The target is the large ribosomal subunit protein uL23 from the Terrabacteria group.

Target sequence: MHWRDIIRRPVVTEKSNLLADLNNQYTFVVHPRANKMQVKQAIELAWPNVRVEKIRIANMPAKRARRLRRVTIRKDGWKKAIVTLQPGNRIDLFEGV

Starting minibinder sequence: GEEESEEERERRIRRRFYRVFRILVRLIEDEFRREKAEGGRGPSVSIVYAYYNKALRILRRYFPRIDPEVFRRGAAELLRILLRYVNQ

Here is the predicted structure of the unmutated complex.
């Protein structure tokens, strides 16, 4: 799997922006089969001047809605990676700031 | 266009300040709980003050013209909340 297929997109929300400011932790949507090592390599290849200290993986469950005795999926599940950078390293992800 | 009164602007800024404040508290609390689950203890006093100072720097940067009294009360409340976690 090519490293460009690992990192799908950054999560850019008020919470994720604050997490980056507070803990130097950046949030990405990643490929469902990605592991910590693949995410680290992808980040360091995408941003060569950045070193990853630690990665946390979370699988976000699909959201469902019940309607007329039928369950529908409102949001698909996805995998998120919370990437902690070494001190002094940063990634600028803020669009429209 | 649409003009916001000075009072409405100040209320909006205060609402945004407390919204960011609550997010920061939740993020710090989540970190404290996660570290406790891994290491069995809550944060030390020095770790609490480190997070307190980081949060204040963020709040000052995001709200440089906030009413100083609002900021002072927020800072005091933040510290009070975080100190409850010491070595728990």
């Amino acid at each position: 799997m090519h490293w460009r297929d690992i990192i799908r997109r950054p999560v850019v929300t008020e919470k994720s922006n604050l997490l980056a400011d507070l803990n130097n932790q950046y949030t990405f949507v990643v490929h469902p089969r990605a592991n910590k090592m693949q995410v680290k390599q992808a980040i360091e290849l995408a941003w060569p001047n950045v070193r990853v200290e630690k990665i946390r993986i979370a699988n976000m469950p699909a959201k469902r809605a019940r309607r007329l005795r039928r369950v529908t999926i409102r949001k698909d599940g996805w995998k998120k990676a919370i990437v902690t950078l070494q001190p002094g390293n940063r990634i600028d992800l803020f669009e429209g700031v | 266009g649409e003009e916001e009164s000075e009072e409405e602007r100040e209320r909006r800024i205060r609402r945004r300040f407390y919204r960011v404040f609550r997010i920061l508290v939740r993020l710090i609390e989540d970190e404290f709980r996660r570290e406790k689950a891994e290491g069995g203890r809550g944060p030390s006093v020095s770790i609490v003050y480190a997070y307190y100072n980081k949060a204040l720097r963020i709040l000052r940067r995001y709200f440089p013209r906030i009413d100083p009294e609002v900021f002072r009360r927020g800072a005091a409340e933040l510290l009070r909340i975080l100190l409850r976690y010491v070595n728990q």

All structures and outcomes here are computed rather than measured, so real binding may differ.

## Mutant 1: positions 20 and 59

With binder mutations Val20 to Ile and Leu59 to Met, the complex is predicted to be about as tight as with the starting design. Val20, in the binder's first helix, rests against target Leu18, and the longer Ile also reaches target Glu14. Position 59, in the second helix, makes no lasting target contact as either residue. The extra reach brings no evident benefit, and neither mutation is kept.

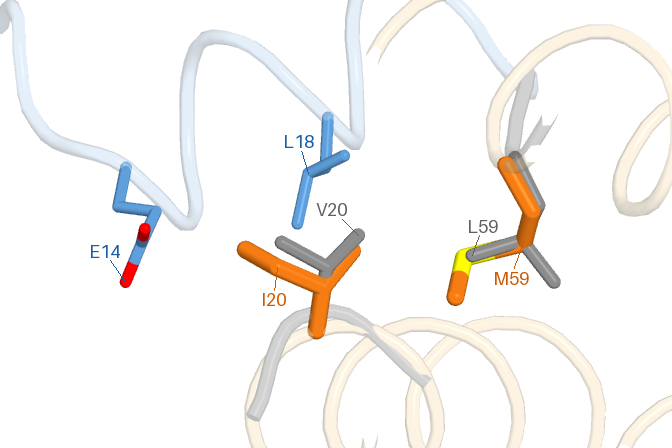
Val20 to Ile and Leu59 to Met with target Glu14 and Leu18, showing old side chains in gray, new ones in orange and target residues in blue. Only one of the repeated predictions is pictured each time, with dashes for its possible hydrogen bonds; the text counts only contacts that most of the models share.

## Mutant 2: positions 31 and 62

Glu31 to Arg and Tyr62 to Arg, placed in the starting design, shift predicted binding unfavorably. Originally, Glu31 in the first helix grazes target Asn23, while Tyr62 in the second lies against target Leu18 and hydrogen-bonds to target Asp21. The mutant cannot be placed reliably on the target, so its contacts cannot tell us which mutation matters. The starting design stays.

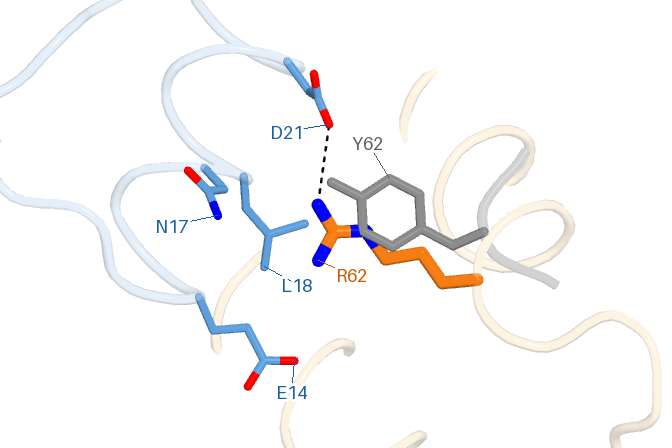
Tyr62 to Arg with target Glu14, Asn17, Leu18 and Asp21.

## Mutant 3: positions 51 and 83

The mutant with Tyr51 to Gln and Leu83 to Lys is predicted to bind more tightly than the starting design. Tyr51, in the second helix, leans on target Leu22 and Asn23 and hydrogen-bonds to the latter. Gln keeps only the hydrogen bond, while binder Leu24 gains contact with Leu22. A slimmer polar side chain may let the helices settle better, although position 83, in the third helix and without steady target contact, could contribute indirectly. This becomes the best design so far.

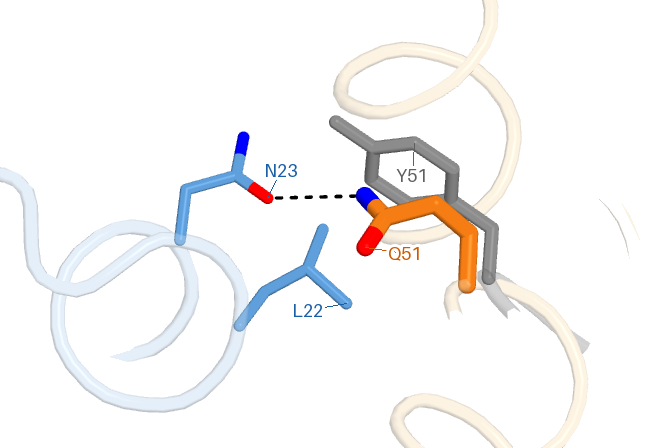
Tyr51 to Gln with target Leu22 and Asn23.

## Mutant 4: positions 28 and 31

With Ile28 to Met and Glu31 to Arg, the predicted grip neither tightens nor loosens appreciably. Met covers target Leu22 from the first helix as Ile does, and Arg, like Glu, only brushes target Asn23. Elsewhere, binder Lys54 gains a hydrogen bond to the Leu22 backbone, while binder Arg26 comes near the like-charged target Lys15. These effects may cancel, and neither mutation is kept.

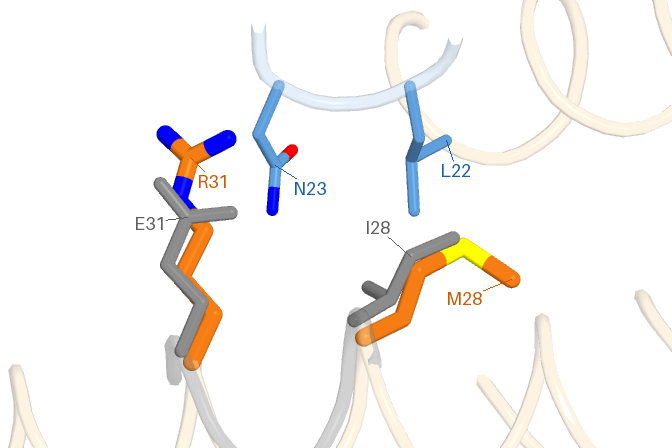
Ile28 to Met and Glu31 to Arg with target Leu22 and Asn23.

## Mutant 5: positions 51 and 62

Prediction places Gln51 to Asn with Tyr62 to Ala far below the best design so far. No dependable binding arrangement emerges. Asn may be too short to reach target Asn23 as Gln does, and Ala has neither the bulk to cover target Leu18 nor a polar group for target Asp21. Either could matter, and both are dropped.

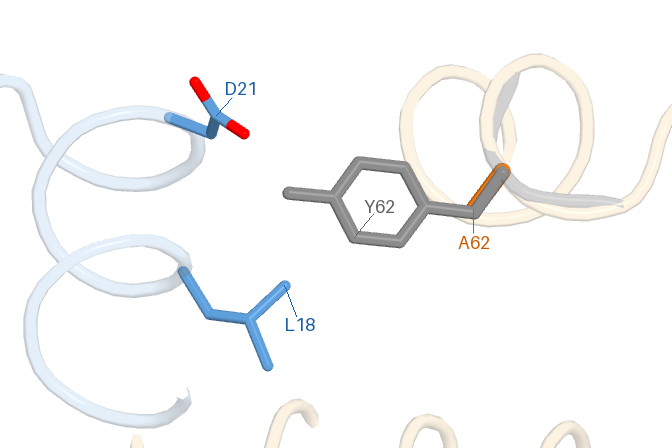
Tyr62 to Ala, laid onto the earlier design's pose, with target Leu18 and Asp21.

## Mutant 6: positions 54 and 62

The complex bearing Lys54 to Arg and Tyr62 to Leu is expected to be much looser than with the best design so far. Lys54, in the second helix, only skims target Leu22 beforehand, whereas Tyr62 engages target Leu18 and Asp21. The mutant's placement is uncertain. Leu cannot hydrogen-bond to Asp21, a plausible cost, but Arg54 may share responsibility. Neither is kept.

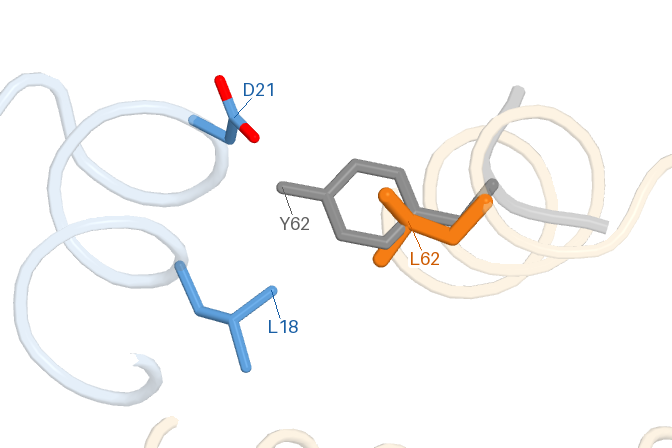
Tyr62 to Leu with target Leu18 and Asp21.

## Mutant 7: positions 62 and 86

Tyr62 to Arg and Val86 to Ile, added to the best design so far, shift predicted binding favorably. Arg retains contact with target Leu18 and replaces the hydrogen bond to target Asp21 with a salt bridge. Its hydrocarbon stem and positive tip suit this pairing of a nonpolar residue and an acid. Loop position 86 has no lasting target contact either way, making Arg62 the likelier cause. However, Arg62 also appears in mutant 2, so its surroundings seem to matter. Both mutations are carried forward.

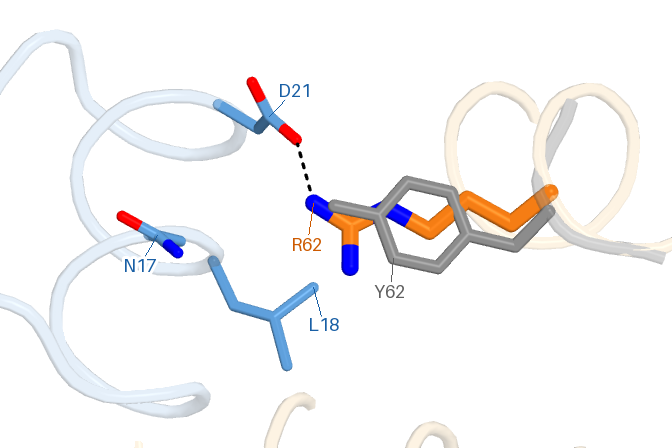
Tyr62 to Arg with target Asn17, Leu18 and Asp21.

## Mutant 8: positions 19 and 28

The mutant with Arg19 to Tyr and Ile28 to Leu is predicted to bind less tightly than the best design so far. Arg19, in the first helix, forms a salt bridge with target Glu14, whereas Tyr merely lies against it. Leu28 preserves contact with target Leu22, but binder Lys54 loses its own. Binder Arg62 picks up a salt bridge to Glu14, apparently without making up for these losses. Both mutations are dropped.

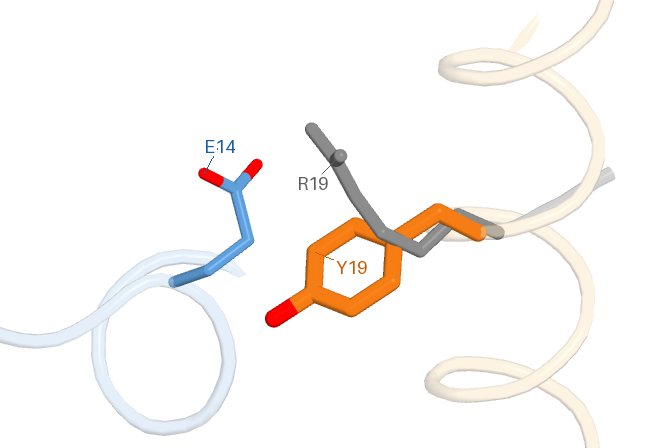
Arg19 to Tyr with target Glu14.

## Mutant 9: positions 23 and 58

With Ile23 to Phe and Ile58 to Val, the predicted grip loosens sharply. Ile23, in the first helix, nestles against target Glu14, Lys15 and Leu18, and the larger Phe loses Lys15. In the second helix, Ile58 spans target Asp21 and Leu22, and the shorter Val loses Leu22. Both remain hydrophobic, which suggests that shape matters as well as chemistry. Neither is kept.

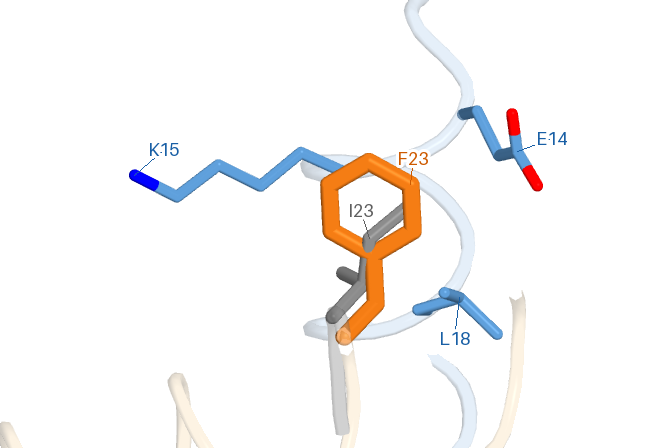
Ile23 to Phe with target Glu14, Lys15 and Leu18.

## Mutant 10: positions 19 and 54

Arg19 to Tyr with Lys54 to Tyr is computed to fall far below the best design so far. The binder no longer has a well-defined position. Tyr19 cannot supply the salt bridge to target Glu14, and a rigid ring at 54 may fit against target Leu22 less easily than flexible Lys. The drop exceeds that of mutant 8, hinting at an added cost from Tyr54. Both are discarded.

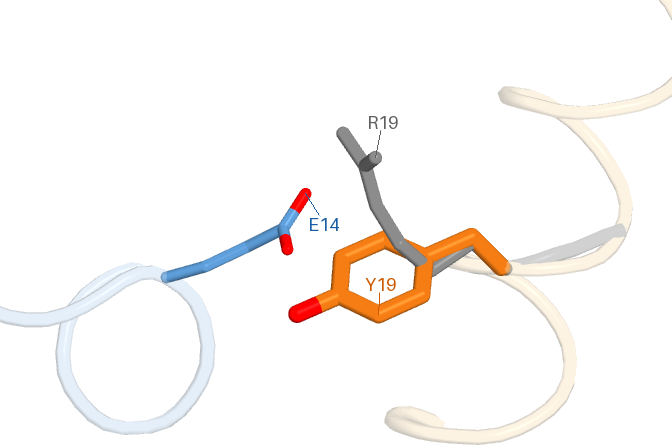
Arg19 to Tyr, laid onto the earlier design's pose, with target Glu14.

## Mutant 11: positions 51 and 58

The complex bearing Gln51 to Leu and Ile58 to Leu is predicted to be far looser than with the best design so far. Leu51 lacks the amide that hydrogen-bonds to target Asn23. Leu58 matches Ile in size but branches differently, which could disturb the fit against target Asp21 and Leu22. With no reliable model of the complex, both explanations are tentative. Neither mutation is kept.

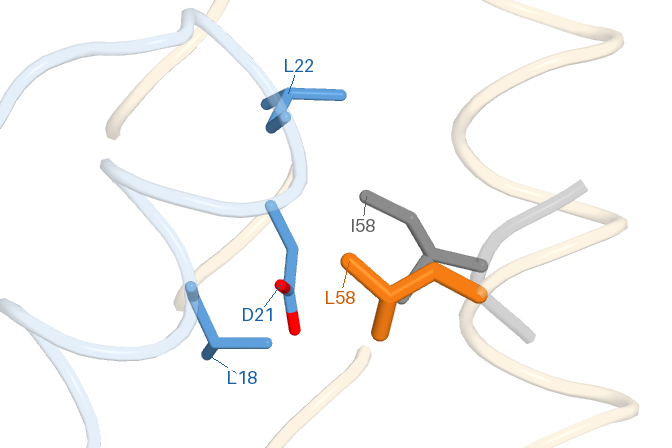
Ile58 to Leu with target Leu18, Asp21 and Leu22.

## Mutant 12: positions 27 and 54

Introducing Leu27 to Phe and Lys54 to Tyr shifts predicted binding very unfavorably. Leu27, in the first helix, sits centrally among target Lys15, Leu18, Leu19 and Leu22, and Lys54 also meets Leu22. Aromatic rings may crowd this patch, but the mutant's placement is unresolved. Since Tyr54 also occurs in mutant 10, we cannot single out Phe27. Both are dropped.

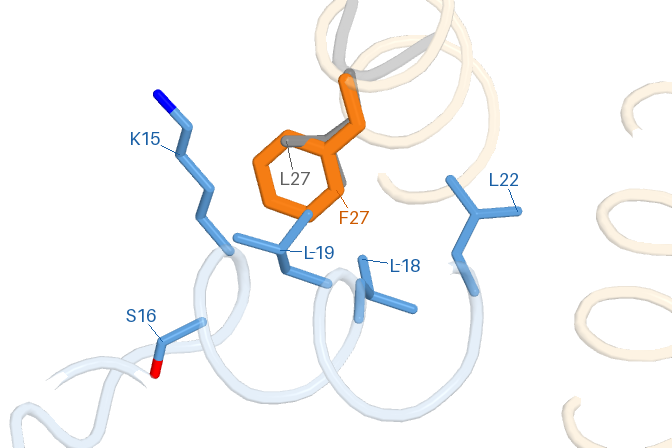
Leu27 to Phe, laid onto the earlier design's pose, with target Lys15, Ser16, Leu18, Leu19 and Leu22.

## Mutant 13: positions 59 and 62

The mutant with Leu59 to Met and Arg62 to Tyr is expected to bind less tightly than the best design so far. Tyr still covers target Leu18, but the salt bridge to target Asp21 reverts to a hydrogen bond. Binder Glu31 also loses the hydrogen bond it now makes to target Asn23. Met59 makes no steady contact and appears tolerated in mutant 1, so the lost charge at 62 is the likelier cause. Neither mutation is kept.

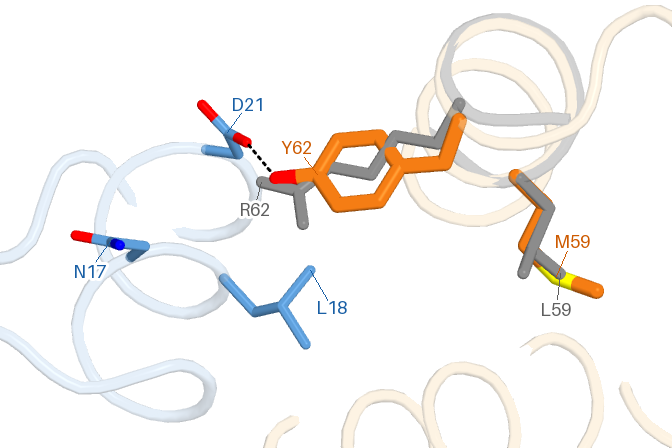
Arg62 to Tyr and Leu59 to Met with target Asn17, Leu18 and Asp21.

## Mutant 14: positions 34 and 51

With Arg34 to Gln and Gln51 to Leu, the predicted grip loosens greatly. Arg34, in the first helix, lies against the like-charged Arg56 on a target strand, and Gln keeps that contact while adding a hydrogen bond. Leu51 trades the hydrogen bond to target Asn23 for contact with target Leu22, whose backbone gains a hydrogen bond from binder Lys54. These apparent gains leave so large a drop poorly explained, although mutant 11 also casts suspicion on Leu51. Both mutations are dropped.

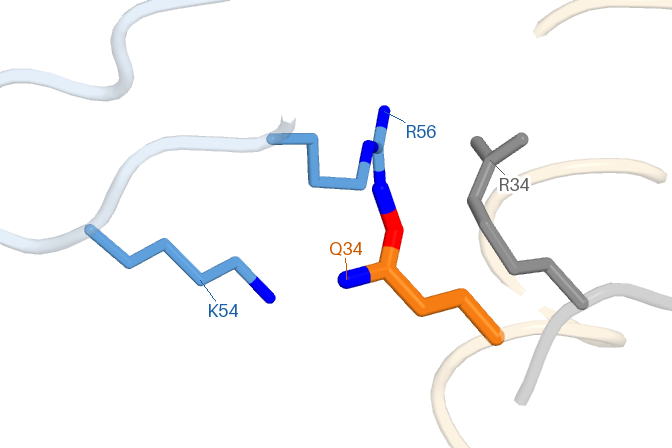
Arg34 to Gln with target Lys54 and Arg56.

## Mutant 15: positions 19 and 23

Prediction puts Arg19 to Lys with Ile23 to Thr far below the best design so far. Lys preserves the salt bridge to target Glu14. The smaller, more polar Thr keeps target Leu18 but loses Glu14 and Lys15. The visible loss therefore lies at 23, although Lys19 is not tested alone. Neither is kept.

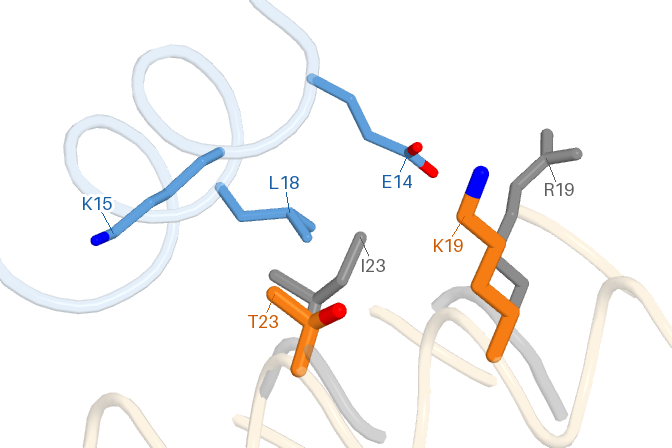
Ile23 to Thr and Arg19 to Lys with target Glu14, Lys15 and Leu18.

## Mutant 16: positions 23 and 51

The complex bearing Ile23 to Val and Gln51 to Asp is modelled as much looser than with the best design so far. Like Thr, Val reaches only target Leu18, suggesting that Ile's length matters. The short, charged Asp51 loses the hydrogen bond to target Asn23 and finds no steady partner. Binder Lys54 also slips off target Leu22. Both mutations are discarded.

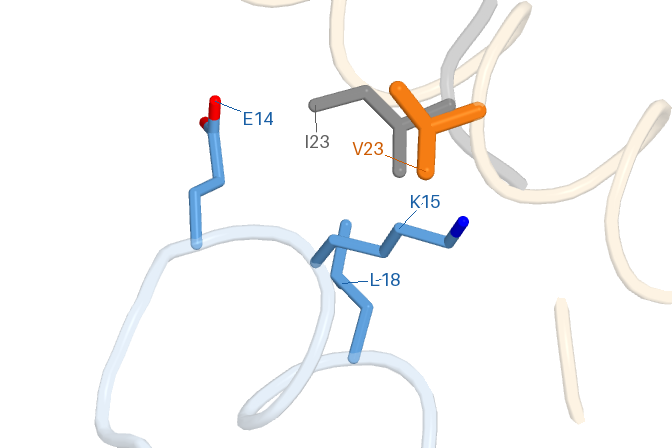
Ile23 to Val with target Glu14, Lys15 and Leu18.

## Mutant 17: positions 28 and 62

Ile28 to Tyr and Arg62 to Phe together shift predicted binding strongly for the worse. No trustworthy placement is found. Phe might cover target Leu18 but offers target Asp21 neither charge nor hydrogen bond. Tyr28 may be too bulky beside target Leu22, where Ile, Met and Leu all make contact. Neither mutation is kept.

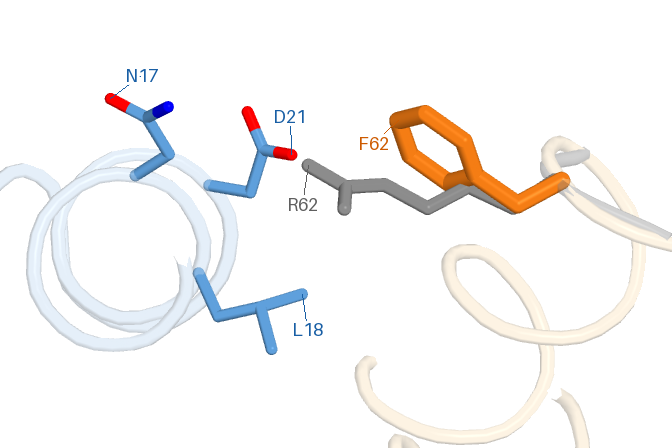
Arg62 to Phe, laid onto the earlier design's pose, with target Asn17, Leu18 and Asp21.

## Mutant 18: positions 10 and 26

The mutant with Glu10 to Arg and Arg26 to Glu is predicted to bind more tightly than the best design so far. Both lie in the first helix, but position 10 has no lasting target contact before or after. Arg26 puts a positive charge near target Lys15, and Glu turns that repulsion into a salt bridge. This probably explains the gain, though Arg10 could act indirectly. Both mutations are carried forward.

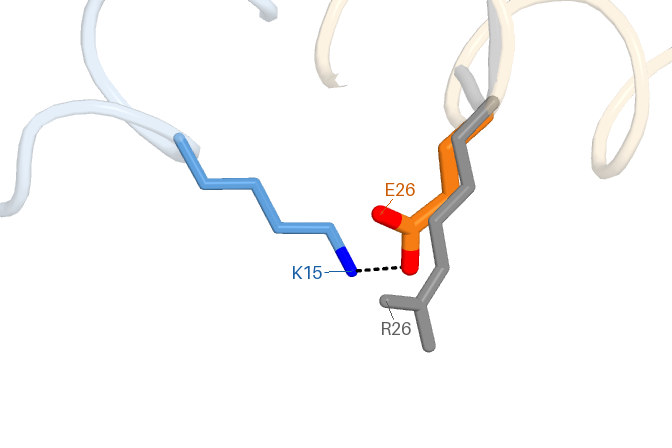
Arg26 to Glu with target Lys15.

## Mutant 19: positions 31 and 62

With Glu31 to Ser and Arg62 to Leu, the predicted grip loosens. Glu31 hydrogen-bonds to target Asn23, which the shorter Ser hardly reaches. Leu62 gives up the salt bridge to target Asp21 and only grazes target Leu18. Both losses probably contribute, and neither mutation is kept.

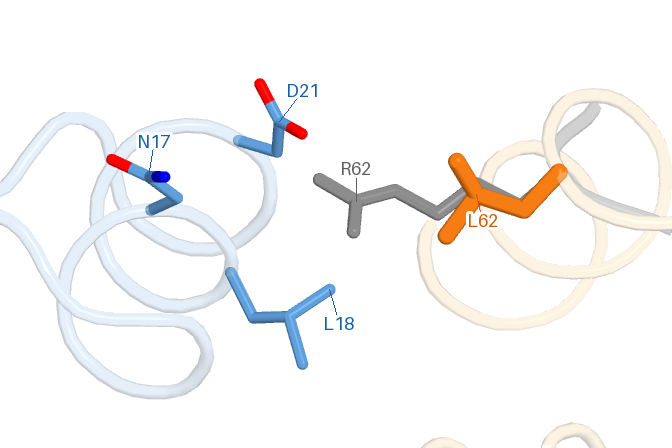
Arg62 to Leu with target Asn17, Leu18 and Asp21.

## What the target wants from a binder

The best design overall is mutant 18, which carries Glu10 to Arg, Arg26 to Glu, Tyr51 to Gln, Tyr62 to Arg, Leu83 to Lys and Val86 to Ile. It is predicted to bind far better than the starting design, with a confidently modelled interface.

Final sequence: GEEESEEERRRRIRRRFYRVFRILVELIEDEFRREKAEGGRGPSVSIVYAQYNKALRILRRRFPRIDPEVFRRGAAELLRILKRYINQ

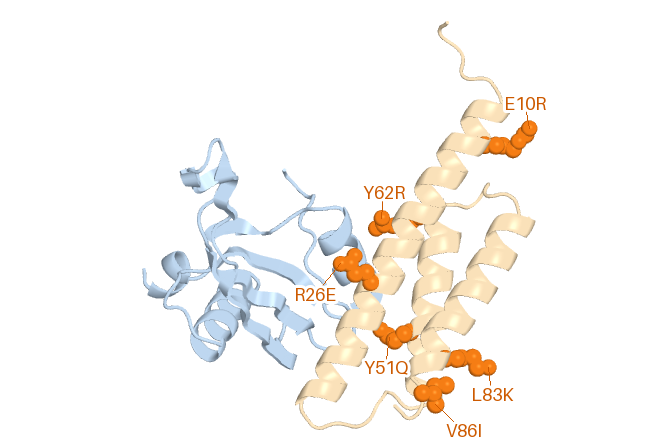
The final complex, with the target in pale blue, the binder in pale orange and side chains that differ from the start as orange spheres.

The predictions favor an aliphatic core over target Leu18, Leu19 and Leu22, supplied by binder Val20, Ile23, Leu24, Leu27, Ile28 and Ile58, with Lys54 alongside. Positions 20 and 28 appear to accept modest changes, whereas every mutant that replaces Ile23, Leu27 or Ile58 fares much worse.

Around this core, they favor complementary charges: binder Arg19 for target Glu14, binder Glu26 for target Lys15, and binder Arg61 and Arg62 for target Asp21. Target Asn23 appears best served by polar side chains long enough to hydrogen-bond to it, here Gln51 and Glu31. Binder Arg34 remains beside target Arg56 despite their like charges.

They disfavor aromatic rings at binder positions 19, 23, 27, 28 and 54, shorter side chains at 23 and 58, short or nonpolar residues at 51, nonpolar residues at 62, and positive charge at 26. Because every mutation is tested with a partner, these preferences for individual positions remain inferences.